User: The site on this DUF7684 domain-containing protein from Paludibacterium paludis combines hydrophobic side chains, an exposed strand edge and several acidic residues. How can a 63-residue minibinder cover the greasy surface while also satisfying the polar groups?

The target is: MYRSNISVFSPTEPCSTAGLKKPFAVLLDTRDPLWADSTFLNQKVAELLDMGCRYYVCFGPQSEFVHDQIDDVILNRACEESVLTTFHDDEAITDVVNFFRVVAMSGMVGGLLLADDQKSWLGKL

The starting binder is: SPAVDEVLARFIMYLMEIGKPLSYEERVRVAREIIREVAGEDTPEGREALEAVIKAYRKMRVQ

This is the structural model for those sequences.
């Protein structure tokens, strides 16, 4: 598995320093309860949209809720290009990483993982 | 399976290019066209890939 084009940040770090070119995909570890905070979610999604993120992959038990909230943010913006969101609430980390690398990042110049518990992703990306 | 992954990747790229939701009939038609190229018609891999496309679409939003 090749992994050199996935940048890893915490959800609270400014993503603009990642040096990502657009379009890119993001994998969100929504096990972090911060994603239930609508102010945080709205601000982070707006940041990612402005940077050219076109695919939002949500992982975790609350991933469908987060996915629906992200969709609402996207609908409220006048985006010329399509944006996709998916949720993965019953998959192992290794399975969602395979989906992200092989499916979600297809046609993208890179990928970004936002995770507070980065240790749980170690060696799996 | 690699064939299933390739079909899904191509289907998602198509969705990104077209930029609008597809009807069920359109999803099946587009998926079958991709499957023909990637796995061939009437193969176990092709049937698995079609199921994967339909299942994946239920979990996504296209804006």

Model: The starting design lays its first helix against target Y55, L84, V102 and V103, while its C-terminal residues pair backbones with target V83, T85 and F87. All structures and outcomes here are computed, not measured. Each variant is compared with the reference, the best design so far.

User: Binder D5 rests on target V102. Binder K59 packs and pairs backbones with target F87, and forms salt bridges with D89 and D90. What do D5→S and K59→E do?

Model: The variant scores below the reference, and no reliable pose emerges. Glutamate would plausibly repel the two target aspartates, though the serine may also contribute.

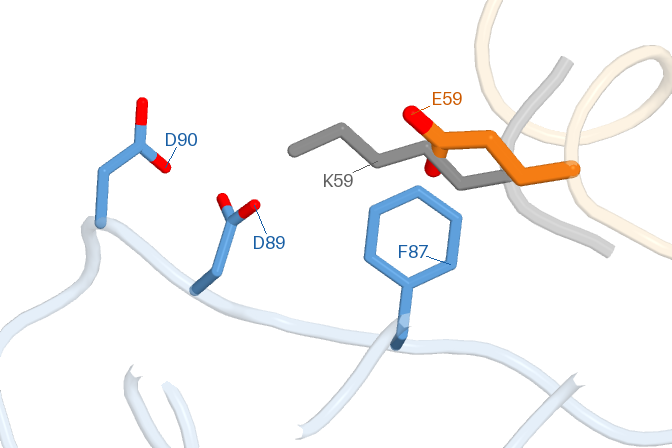
K59→E near target F87, D89 and D90, with the old side chain gray, the new one orange and target residues blue. Dashes in these pictures mark polar contacts in a single prediction; the text counts only contacts that most of the models share.

User: Binder L15 grazes target S82, and binder M60 lies on target T86. How about L15→V with M60→K?

Model: The ranking is about level, so the reference stays. The pose shifts, bringing V15 onto target L84 and K60 into a salt bridge with target D68. The first helix trades some contacts for others, and the gains and losses may cancel.

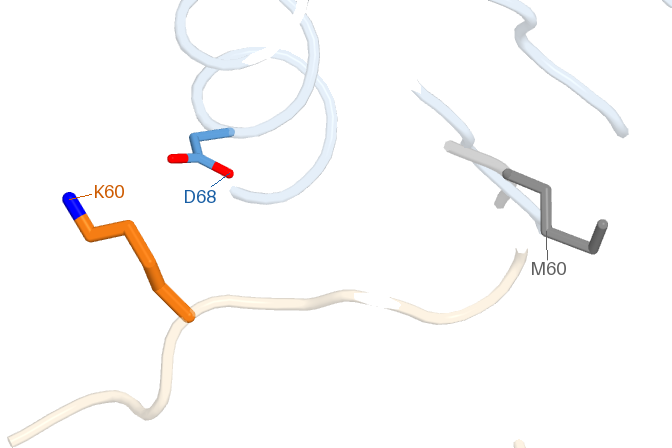
M60→K beside target D68, with the old binder laid onto the new pose.

User: What about K59→I alone, replacing the lysine at target F87, D89 and D90?

Model: It is inferior by the score, with no dependable placement of the binder. Isoleucine cannot form salt bridges, which suggests that the charge matters here.

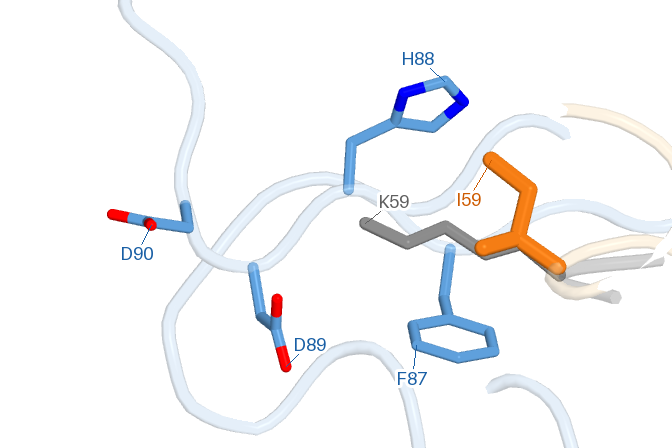
K59→I near target F87, H88, D89 and D90.

User: And K59→W, putting an aromatic ring at that same spot?

Model: Computed binding goes down, and the pose is uncertain. Any stacking on target F87 apparently fails to compensate for the lysine's pairing with the aspartates.

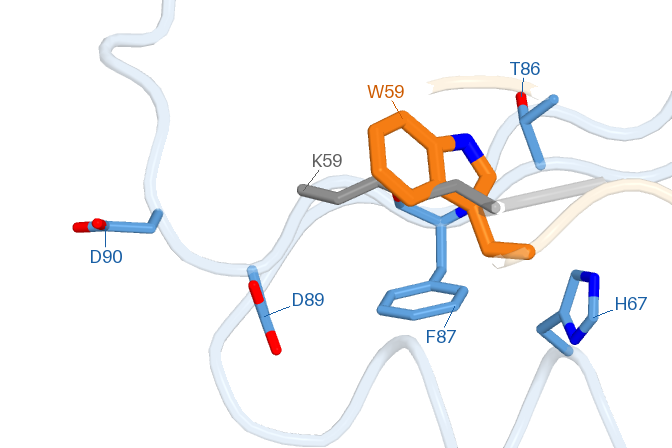
K59→W near target H67, T86, F87, D89 and D90.

User: Binder G19, in a loop, only brushes target S82. What happens with G19→H?

Model: This ranks worse and yields no trustworthy pose. So faint a contact explains little, but histidine might crowd the target or disfavor a backbone shape that glycine allows.

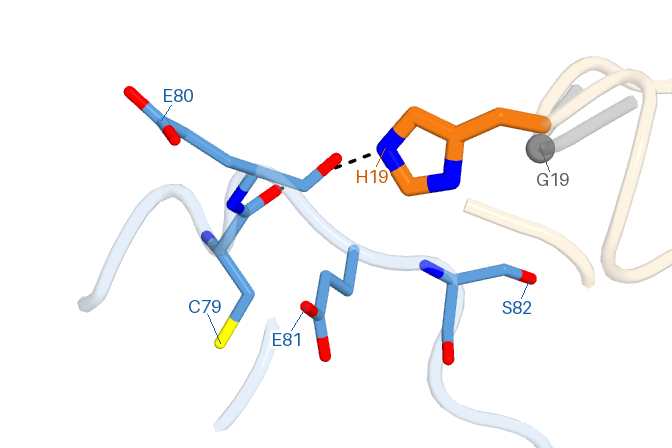
G19→H near target C79, E80, E81 and S82.

User: Binder M16 packs against target R54, L84 and M108, and its backbone hydrogen-bonds to S82. What if M16→W accompanies K59→L at the aspartates?

Model: The pair scores below the reference, without a convincing pose. Losing the lysine could account for that, so tryptophan's own effect is unknown.

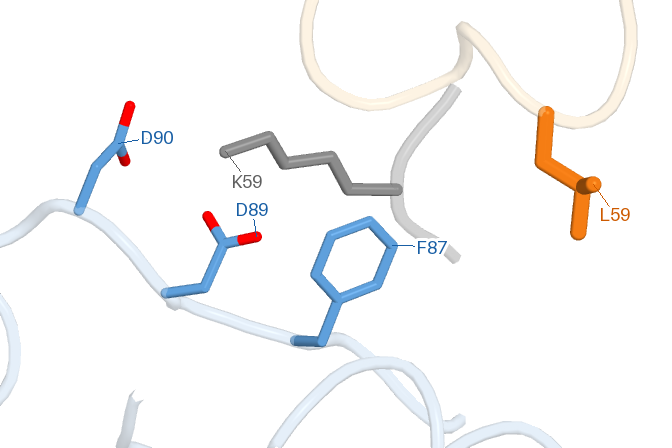
K59→L near target F87, D89 and D90, with the variant laid onto the earlier design's pose.

User: And M16→L by itself, changing the residue on target R54, L84 and M108?

Model: It ranks far better and becomes the reference. L16 packs on target V83 and L84, with backbone hydrogen bonds to R54 and S82. Being less flexible than methionine, leucine may settle more readily against the strand.

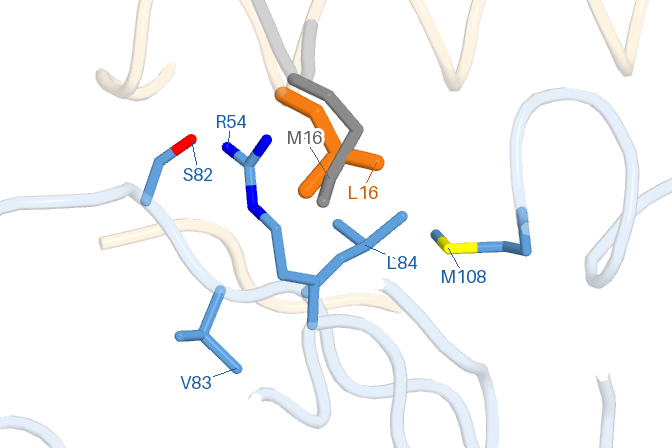
M16→L among target R54, S82, V83, L84 and M108.

User: Neither binder A39 nor A56 touches the target consistently. What comes of A39→V with A56→L?

Model: The variant is superior by the score, and both substitutions carry forward. V39 still makes no lasting contact, but L56 reaches target F99. Binder I12 also gains F99 and binder M60 gains target Y55, while K59's salt bridge to target D89 drops out. A fuller hydrophobic cluster is the likely reason, although neither substitution is tested alone.

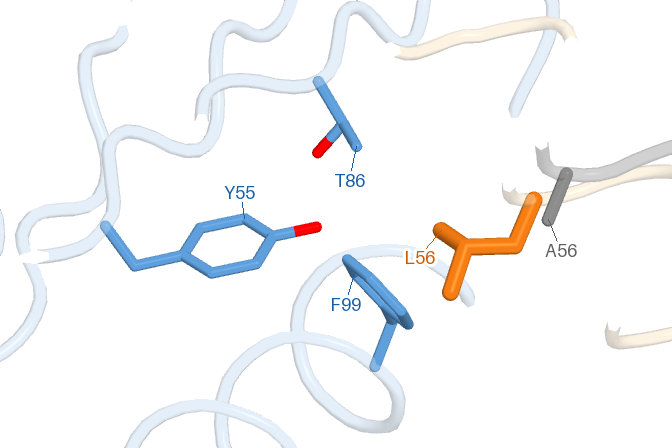
A56→L near target Y55, T86 and F99.

User: Binder M13 lies over target S106 and G107. How does M13→A fare?

Model: Computed binding hardly moves, and the reference stands. A13 keeps the contact with target S106, and binder A9 picks up target M105. The long side chain seems dispensable.

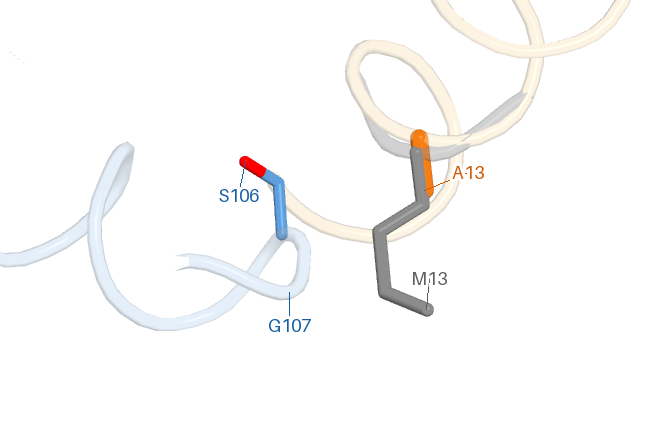
M13→A beside target S106 and G107.

User: Binder L16 now sits on target R54 and L84. What does L16→Y do?

Model: It scores about the same, so leucine stays. Y16 packs on target R54, S82, L84 and M108 and hydrogen-bonds to the R54 backbone. There is apparently room for a ring, which, like leucine, is less flexible than methionine.

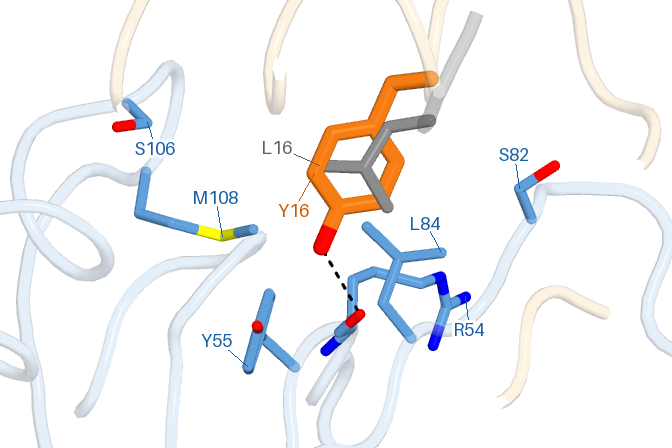
L16→Y among target R54, Y55, S82, L84, S106 and M108.

User: Binder M60 contacts target Y55 and T86. What about M60→G?

Model: The design ranks worse. G60 only skims target H67, T85 and T86, and binder R61 loses its salt bridge to target D68. Glycine probably both removes packing and loosens the strand, whereas the earlier lysine still offered a long side chain.

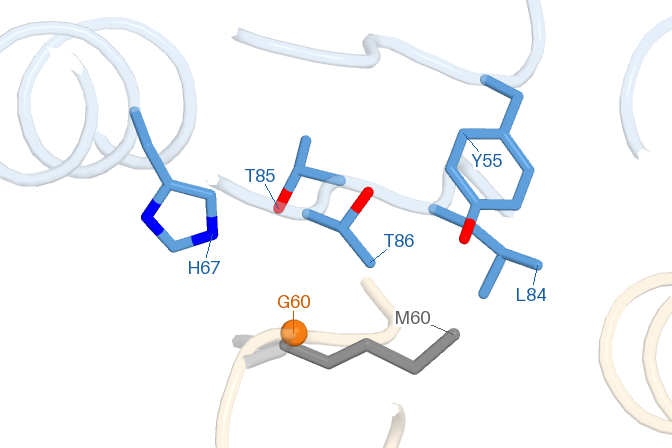
M60→G near target Y55, H67, L84, T85 and T86.

User: With binder L16 on target R54 and L84, and binder L56 on target F99, what follows from L16→M plus L56→A?

Model: Computed binding drops sharply. M16 resumes its original contacts and A56 loses hold of the target. Binder I12, L15 and M60 also lose packing on target F99, L84 and Y55, respectively. This fits the earlier gains, though it cannot divide the loss between the two leucines.

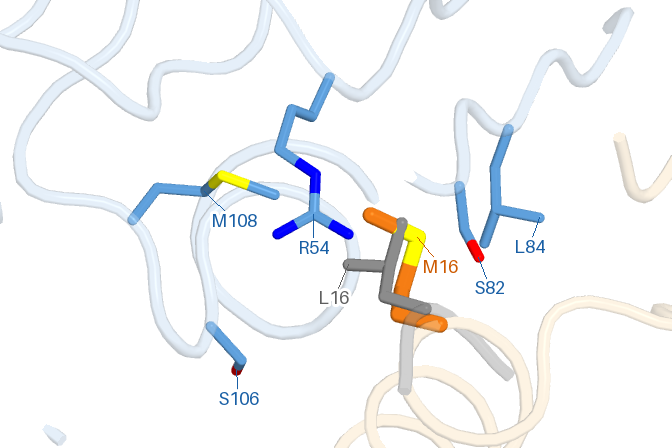
L16→M among target R54, S82, L84, S106 and M108.

User: Binder D5 packs on target V102, which binder L8 just grazes. What is the effect of D5→I with L8→I?

Model: The ranking is essentially unchanged, and neither is kept. I5 rests on target V102, while I8 only brushes F99 and V102. The added hydrophobic surface probably lies too near the rim to matter.

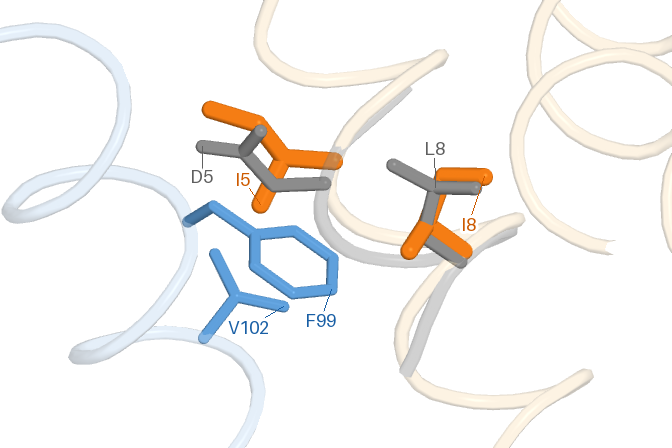
D5→I and L8→I near target F99 and V102.

User: Binder Q63, at the C-terminus, leans on target L75. How does Q63→R compare?

Model: It scores above the reference and replaces it. R63 forms a salt bridge with target D71, packs along D71, I74 and L75, and makes backbone hydrogen bonds to S82 and V83. Arginine likely suits this spot because its long stem covers hydrophobic residues while its tip meets an acid.

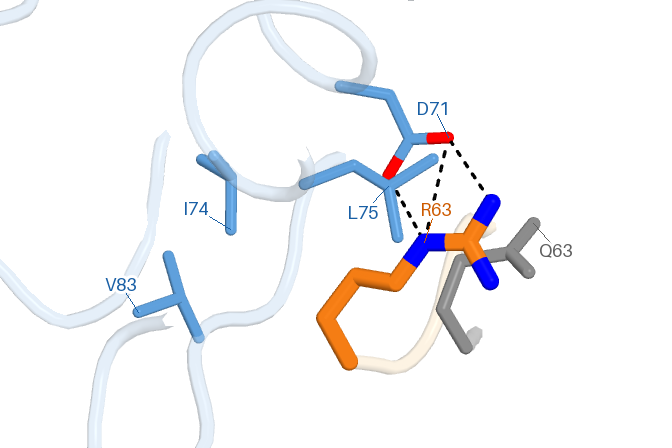
Q63→R beside target D71, I74, L75 and V83.

User: What about D5→N, for the binder aspartate resting on target V102?

Model: The score shows no real difference, so aspartate remains. N5 touches target F99 as well as V102, and neighboring helix contacts reshuffle. As with isoleucine, the position seems indifferent to charge.

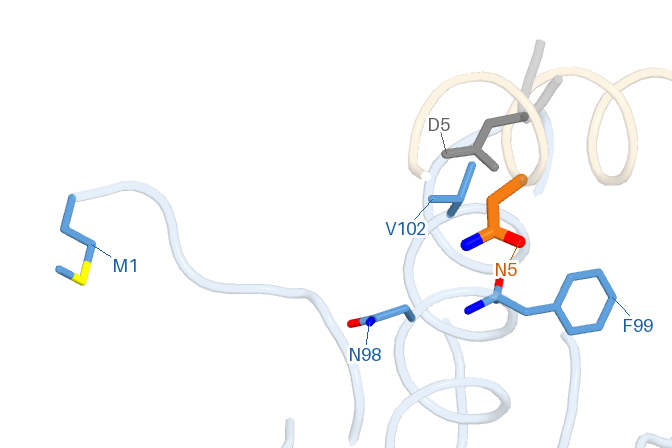
D5→N near target M1, N98, F99 and V102.

User: Binder M13 touches target S106. Binder K59 pairs with target F87, forms salt bridges with D89 and D90, and has a backbone hydrogen bond to H67. What do M13→Q and K59→P give?

Model: The variant is far inferior by the score. Q13 moves onto target G107. P59 keeps the H67 bond and F87 packing but loses both salt bridges and the backbone pairing with F87. Proline, lacking both charge and a backbone NH, is the likelier cause, though glutamine's share is not isolated.

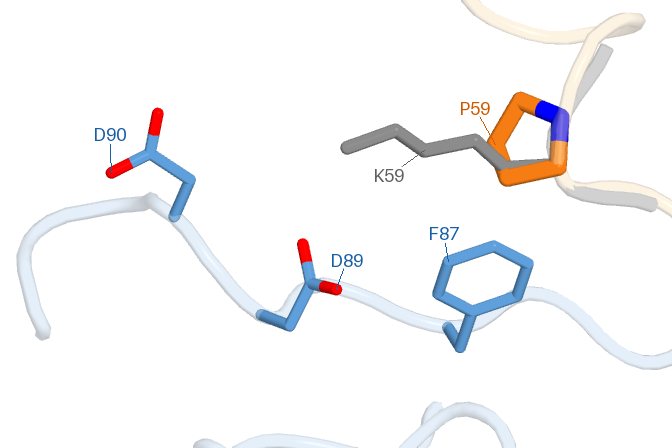
K59→P near target F87, D89 and D90.

User: Which design is best overall?

Model: The one carrying M16→L, A39→V, A56→L and Q63→R. It ranks far better than the start, and its interface is predicted with confidence.

Its sequence is: SPAVDEVLARFIMYLLEIGKPLSYEERVRVAREIIREVVGEDTPEGREALEAVIKLYRKMRVR

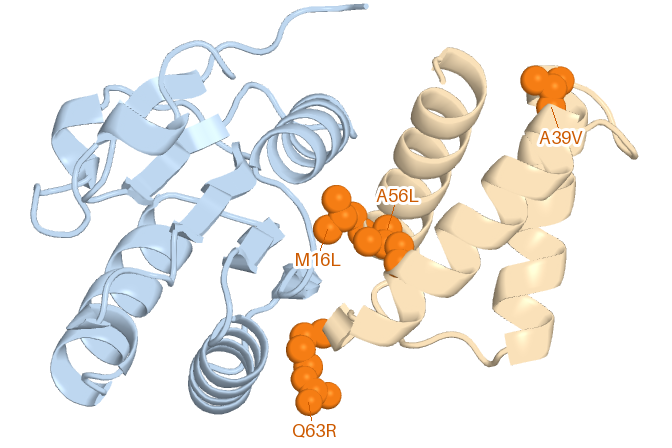
The final complex, with the target pale blue, the binder pale orange and side chains that differ from the start as orange spheres.

User: What does this target want from a binder?

Model: The predictions favor a short paired strand with positive side chains, next to a hydrophobic cluster. Binder K59, R61 and R63 pair backbones with target F87, T85 and V83. The lysine reaches target D89 and D90, while the arginines meet D68 and D71. Between them, binder position 60 appears to need a substantial side chain.

For the cluster, they favor leucine or tyrosine over methionine at binder position 16, against target R54 and L84. Binder L56 and I12 cover target F99, although I12 is never varied and L56 changes only alongside other substitutions. Binder positions 5 and 13 look more forgiving.

The changes to avoid are glycine at binder position 60, histidine in place of binder G19, and loss of binder K59, since every variant lacking that lysine has lower predicted binding.